The target is a protein designated UDP-glucose, and the sequence used here may be just one domain of it. Its site for the binder, a nanobody of 113 residues, consists mostly of loops, bordered by strands and part of a helix.

Target sequence: MAPVQVKKICCIGAGYVGGPTCAVIALKCPDIQVTIVDLNQARVDAWNSPDFALPIYEPGLVDVVKEARGRNLFFSTDVDKGIQEADLIFVSVNTPTKKSGVGAGLLLT

Starting nanobody: QVQLQESGGGLVQPGGSLRLSCAASGTTVSRNSMGWYRQAPGKERELVASILSSGTTNYAESVEGRFTISRDNVKNTLYLQMNSLKPEDTAMYYCRDYWHNSWGQGTQVTVSS

Predicted structure:
Amino acid sequence: MAPVQVKKICCIGAGYVGGPTCAVIALKCPDIQVTIVDLNQARVDAWNSPDFALPIYEPGLVDVVKEARGRNLFFSTDVDKGIQEADLIFVSVNTPTKKSGVGAGLLLT
Amino acid sequence: QVQLQESGGGLVQPGGSLRLSCAASGTTVSRNSMGWYRQAPGKERELVASILSSGTTNYAESVEGRFTISRDNVKNTLYLQMNSLKPEDTAMYYCRDYWHNSWGQGTQVTVSS
Repeated sequence: MAPVQVKKICCIGAGYVGGPTCAVIALKCPDIQVTIVDLNQARVDAWNSPDFALPIYEPGLVDVVKEARGRNLFFSTDVDKGIQEADLIFVSVNTPTKKSGVGAGLLLT
Repeated sequence: QVQLQESGGGLVQPGGSLRLSCAASGTTVSRNSMGWYRQAPGKERELVASILSSGTTNYAESVEGRFTISRDNVKNTLYLQMNSLKPEDTAMYYCRDYWHNSWGQGTQVTVSS
């Protein structure tokens, strides 16, 4: 299988799994633009808070967001734009009625 | 070992322009993701602009439309063109190589009437 050049990742879901996971990807991979999208405006606003009042507590997470946010990590409610621009899509939403569910896989675009 | 040396800072009046330079050795500017940061007295250091290895650029909202990050592969140098300068832009400016987590020593920009 030929290698795929990944320049942009879209992470669908800014919740407990998607937010921290994709933030760490942005920190460790400064060459990749990572956009975490979620329809919940209040959650996205919390991830974007200037005082880092993040919607989720994990040890070290504030330091990750401080380093990567604005650099190559972004949080947005524009789900459609995030998907359309991505080379790779992480899906981390809990959708019990979907066949592909949370953590179902990677989508190349 | 990576070394970064900023230059081009100085005193300028509001509305003026400056171009900052960050000369690099031990790293290849054209293939690395890099950024410009600033720290004003009494404030935390903040991201001003980044340029990823892909060429993608990102800017802080406070400088978007006024500042331009770029690089010169021949000179192995990162630039920050700063136009329409405001007193709020007064700070020590630093360049950074993300892969090596290396910082320059900084160059002072002062915008004052």

Residues are numbered sequentially along each chain, without an antibody numbering scheme. One target loop presents Pro30 and Asp31, another presents Gly70, Arg71 and Asn72, and around them lie Lys7, Gln33, Glu67 and Phe74. All structures and effects on binding come from computer predictions, with nothing measured. Each variant makes one substitution in the working design, the best nanobody so far, and is compared with it.

The first variant changes Ser50 to Ile in the binder's CDR2. The serine rests against target Arg71 and hydrogen bonds to its backbone. The variant is a far poorer predicted binder, has no reliable pose, and is set aside. Isoleucine cannot make that bond, and its branched side chain probably crowds the target loop.

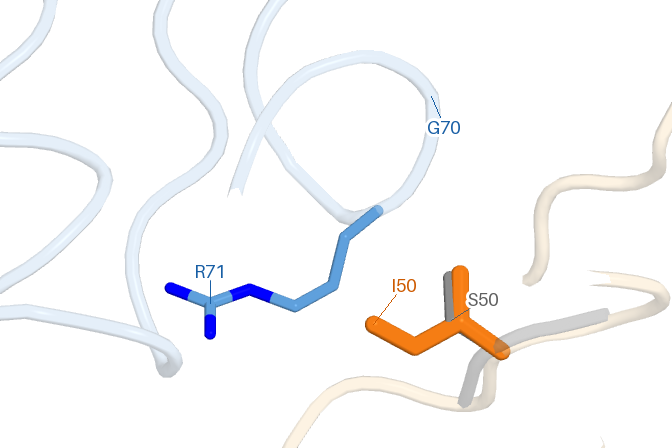
Ser50 to Ile, overlaid on the working design's pose near target Gly70 and Arg71, with the old side chain gray, the new one orange and target residues blue. The close-ups each come from a single predicted structure, whose polar contacts are dashed; the text counts only contacts that most of the models share.

Asn58 to Val alters a CDR2 residue that hydrogen bonds to the target's Gln33 and Arg71 backbone while touching Phe74. The calculation strongly disfavors it, so Asn58 stays. No dependable complex emerges, plausibly because valine has no polar group to replace the amide.

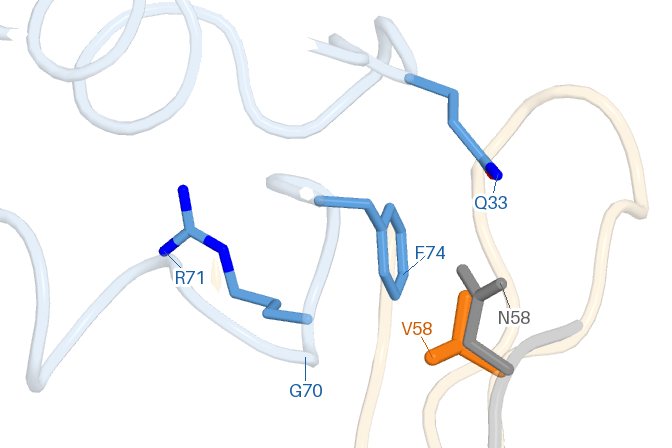
Asn58 to Val, overlaid on the working design's pose near target Gln33, Gly70, Arg71 and Phe74.

Asn58 to Ser puts a small hydroxyl side chain in place of the same amide. This is expected to hurt greatly and is discarded. The binder's placement is uncertain, but polarity alone seems insufficient: serine is probably too short to bridge target Gln33 and Arg71.

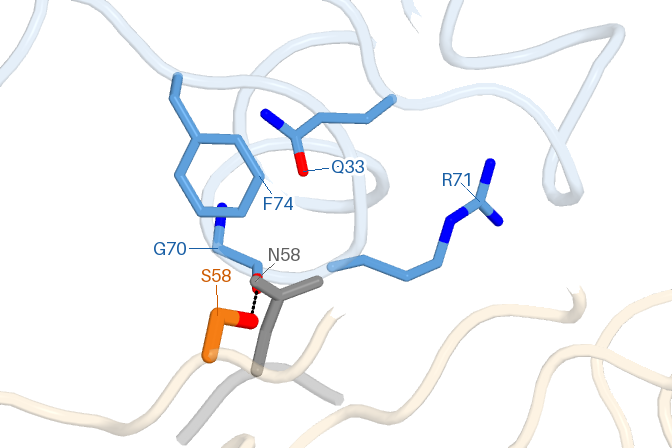
Asn58 to Ser, with target Gln33, Gly70, Arg71 and Phe74.

Ser54 to Asn enlarges a CDR2 residue that lies against target Lys7. The substitution is predicted to be very harmful, and serine is retained. There are no trustworthy new contacts to explain the loss, though space may be limited here.

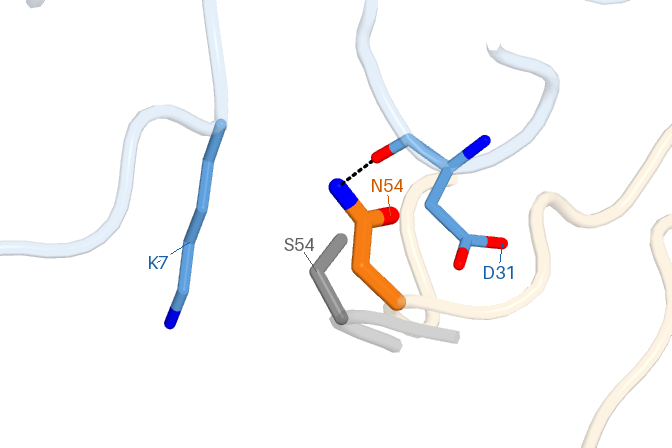
Ser54 to Asn, with target Lys7 and Asp31.

In CDR3, Tyr98 to Arg replaces a ring that sits against target Pro30 and Arg71. It is expected to reduce affinity sharply and is dropped. The variant finds no convincing pose, perhaps because it loses the ring and brings a positive charge toward Arg71.

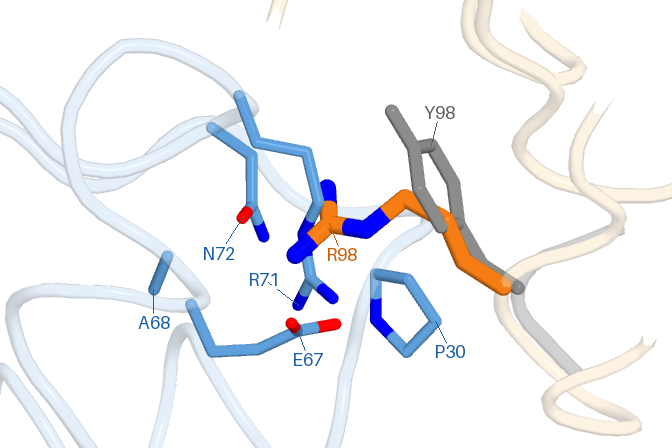
Tyr98 to Arg, overlaid on the working design's pose near target Pro30, Glu67 and Arg71.

Tyr98 to Trp offers those same target residues a larger aromatic surface. The result is a much poorer predicted binder, so tyrosine remains. The complex is poorly defined, and the bulkier indole may not fit where the phenol does.

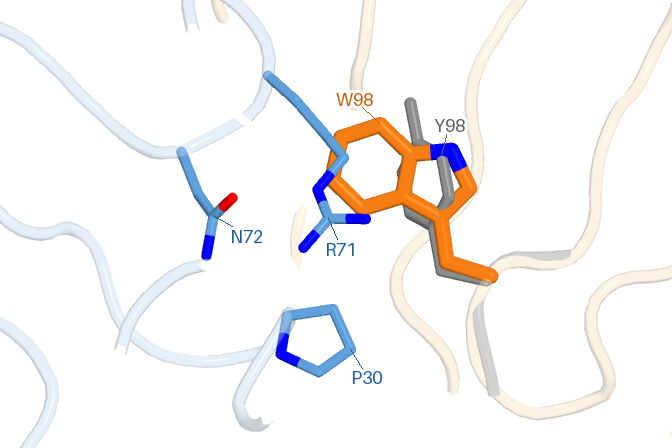
Tyr98 to Trp, overlaid on the working design's pose near target Pro30, Arg71 and Asn72.

Leu52 to Ile exchanges isomers at a CDR2 position touching target Gln33 and Asn72. The calculation heavily disfavors the exchange, which is not kept. No firm pose is available, but since size and hydrophobicity hardly change, branching next to the backbone is the likely difficulty.

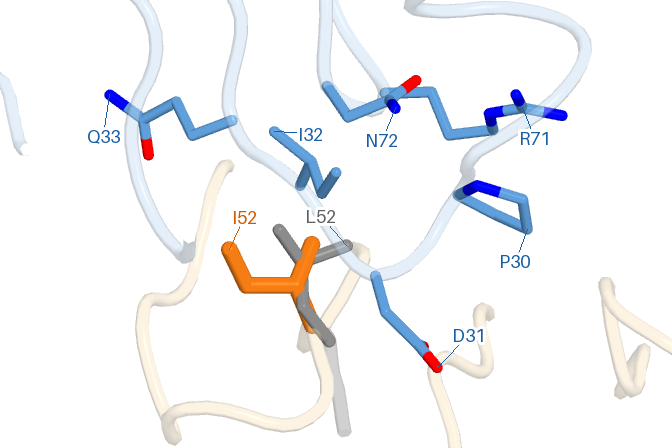
Leu52 to Ile, with target residues including Gln33 and Asn72.

Asn32 to Tyr places a large ring at a CDR1 position that has no consistent contact with the target. It is predicted to be very harmful and is rejected. The binder can no longer be placed reliably, and the contacts do not explain why.

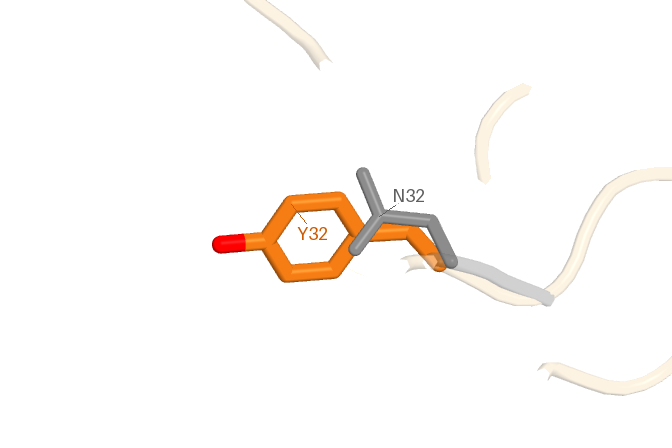
Asn32 to Tyr, with no target residue near enough to be drawn.

Tyr98 to Leu substitutes an aliphatic side chain for the CDR3 ring beside target Pro30 and Arg71. This is expected to hurt badly, leaving the working design unchanged. The pose is unresolved; leucine presumably cannot reproduce the flat face that tyrosine presents.

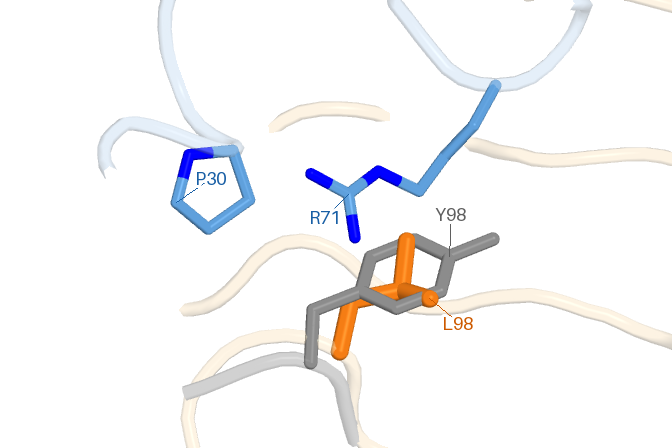
Tyr98 to Leu, overlaid on the working design's pose near target Pro30 and Arg71.

Trp99 to Arg changes the next CDR3 residue, which lies against target Pro30 and Asp31 and hydrogen bonds to the latter. The variant is a better predicted binder and becomes the working design. Arg99 makes no persistent target contact, so direct interactions do not account for the gain. Removing the indole may ease the fit, or the positive charge may suit nearby Asp31. A residue can thus touch the target without being the best choice for its position.

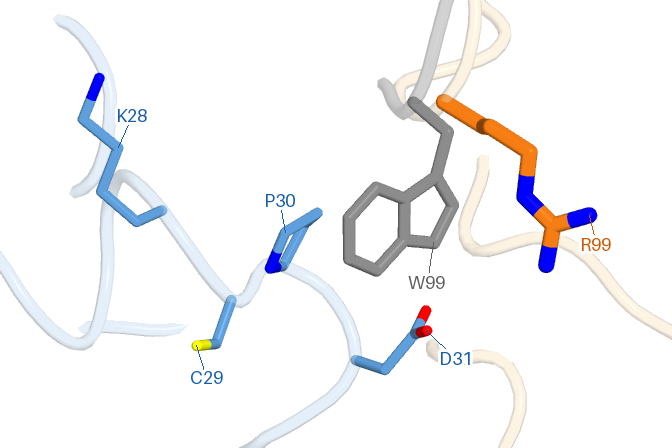
Trp99 to Arg, with target Lys28, Cys29, Pro30 and Asp31.

Ser53 to Arg lengthens a CDR2 residue that touches target Asp31, although the hydrogen bond between them in the starting design is now absent. The substitution is expected to enhance affinity and joins Arg99 in the working design. Arg53 also rests against Asp31. Opposite charges are a plausible reason for the gain, though no salt bridge is modelled.

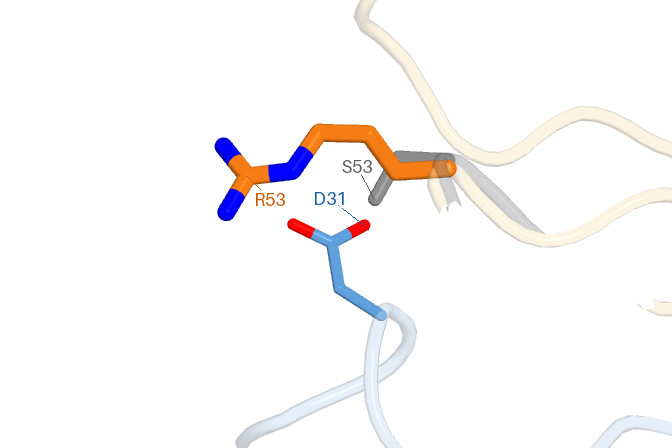
Ser53 to Arg, with target Asp31.

Ser50 to Asn swaps an amide for the CDR2 hydroxyl that bonds to the backbone of target Arg71. The calculation disfavors it, and Ser50 stays. Asn50 preserves the hydrogen bond but loses the close fit against Arg71. Elsewhere, binder Ser33 loses its bond to the target's Pro30 backbone, framework Leu47 parts from target Arg71, and binder Leu52 from target Asn72. The larger residue appears to keep its own bond at its neighbors' expense.

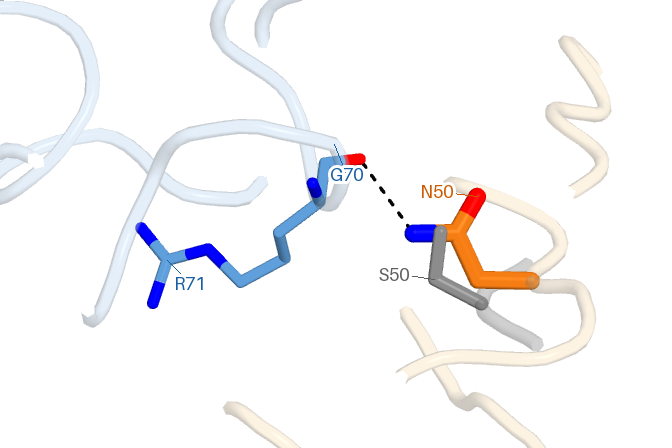
Ser50 to Asn, with target Gly70 and Arg71.

Ser50 to Asp brings a carboxylate to the same contact with the target's Arg71 backbone. It is expected to reduce affinity greatly and is abandoned. No credible pose results. If serine donates its hydrogen bond to a backbone carbonyl, charged aspartate could not take over, and it would also be costly to bury.

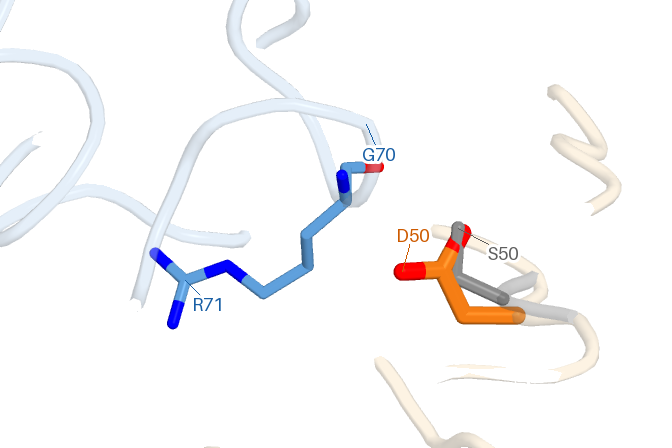
Ser50 to Asp, overlaid on the working design's pose near target Gly70 and Arg71.

Ser33 to Val alters a CDR1 residue that hydrogen bonds to the target's Pro30 backbone and to Asp31, which it also lies against. This variant is a far poorer predicted binder and is not adopted. Valine touches target Pro30 and Arg71 but forms no hydrogen bonds, and binder Tyr98 loses contact with Pro30. Nonpolar contact apparently cannot compensate for the missing hydroxyl.

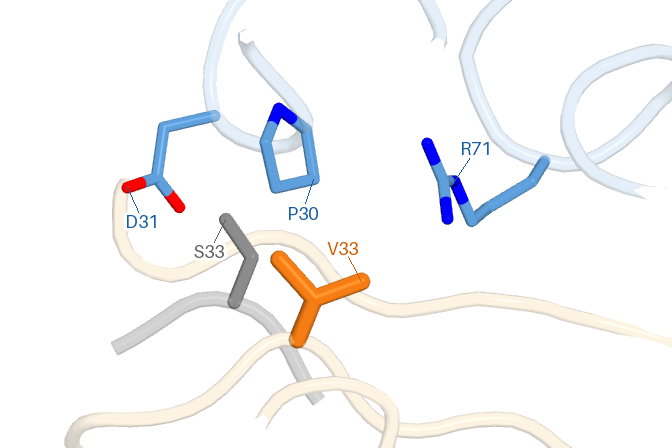
Ser33 to Val, with target Pro30, Asp31 and Arg71.

Tyr98 to Asn puts a short polar side chain where the CDR3 ring spans target Pro30 and Arg71. The change is predicted to be very harmful, and tyrosine is kept. Asn98 reaches only Arg71. Binder Ser33 now touches target Pro30 and bonds to Asp31 through its backbone instead of its side chain, while binder Asn58 loses its bond to target Gln33. The ring may therefore help align the wider interface.

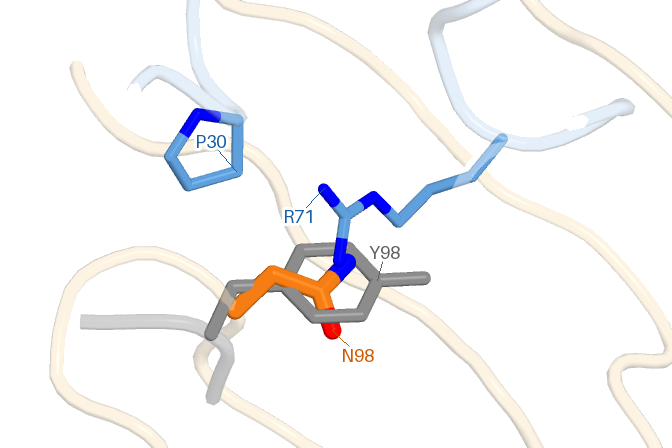
Tyr98 to Asn, with target Pro30 and Arg71.

Asn58 to Ala trims the CDR2 side chain that meets target Gln33, Arg71 and Phe74 to a methyl group. The calculation strongly disfavors this variant, and it goes no further. As with valine and serine, the pose is uncertain, suggesting that both the reach and the hydrogen bonding of the amide matter.

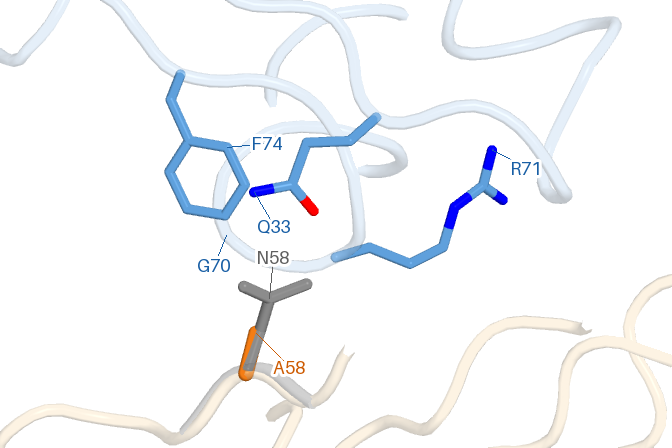
Asn58 to Ala, overlaid on the working design's pose near target Gln33, Gly70, Arg71 and Phe74.

Leu52 to Glu introduces a charge where CDR2 meets target Gln33 and Asn72. It is expected to hurt severely, so leucine remains. The variant has no dependable placement, possibly because a partly buried carboxylate near target Asp31 is unfavorable.

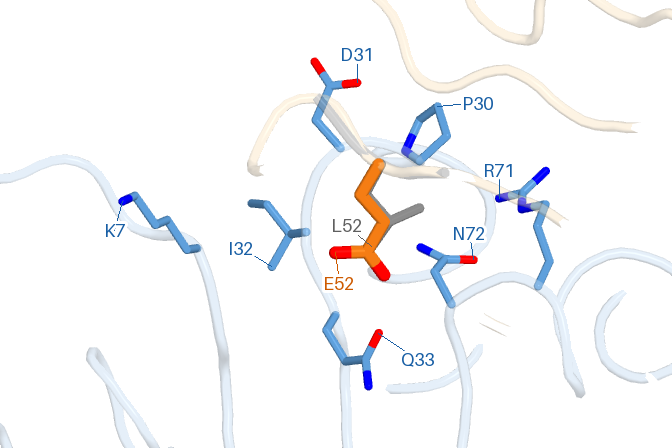
Leu52 to Glu, overlaid on the working design's pose near target residues including Asp31, Gln33 and Asn72.

Leu52 to Met offers target Gln33 and Asn72 a flexible, unbranched hydrophobic chain in place of leucine. The variant is a much poorer predicted binder and is set aside. Methionine keeps the contact with Asn72 but loses Gln33. Together with the isoleucine and glutamate results, this points to a preference for leucine's particular shape.

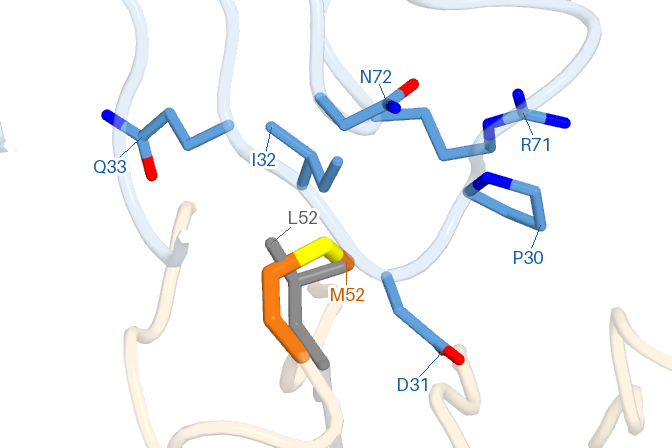
Leu52 to Met, with target residues including Gln33 and Asn72.

The best design overall carries Trp99 to Arg and Ser53 to Arg. It is a far better predicted binder than the starting nanobody, and its interface is modelled with moderate confidence.

Final nanobody: QVQLQESGGGLVQPGGSLRLSCAASGTTVSRNSMGWYRQAPGKERELVASILRSGTTNYAESVEGRFTISRDNVKNTLYLQMNSLKPEDTAMYYCRDYRHNSWGQGTQVTVSS

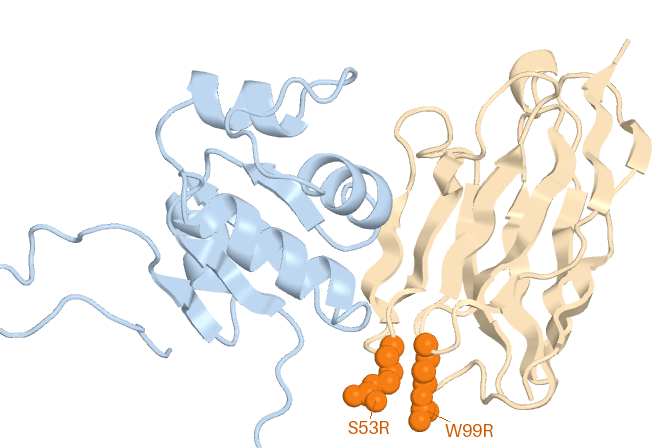
The final complex, with the target pale blue, the binder pale orange, and binder Arg53 and Arg99 as orange spheres.

For this target, the predictions favor compact hydrogen-bonding side chains facing the loop backbones: binder Ser33 at target Pro30 and Asp31, Ser50 at target Arg71, and Asn58 between target Arg71 and Gln33. They also favor closely matched shapes, with binder Leu52 against target Gln33 and Asn72, Tyr98 across target Pro30 and Arg71, and a small Ser54 beside target Lys7. Binder Leu47 touches target Gly70 and Arg71, and binder Arg96 forms a salt bridge with target Glu67 despite the like charge of nearby Arg71, though neither binder position is varied.

On the Asp31 side of the site, the predictions prefer arginine at binder positions 53 and 99, even without a lasting contact at 99. They argue against adding bulk at binder positions 32, 50 and 54, removing the hydroxyl at 33 or the amide at 58, and replacing Leu52 or Tyr98, even with chemically similar residues.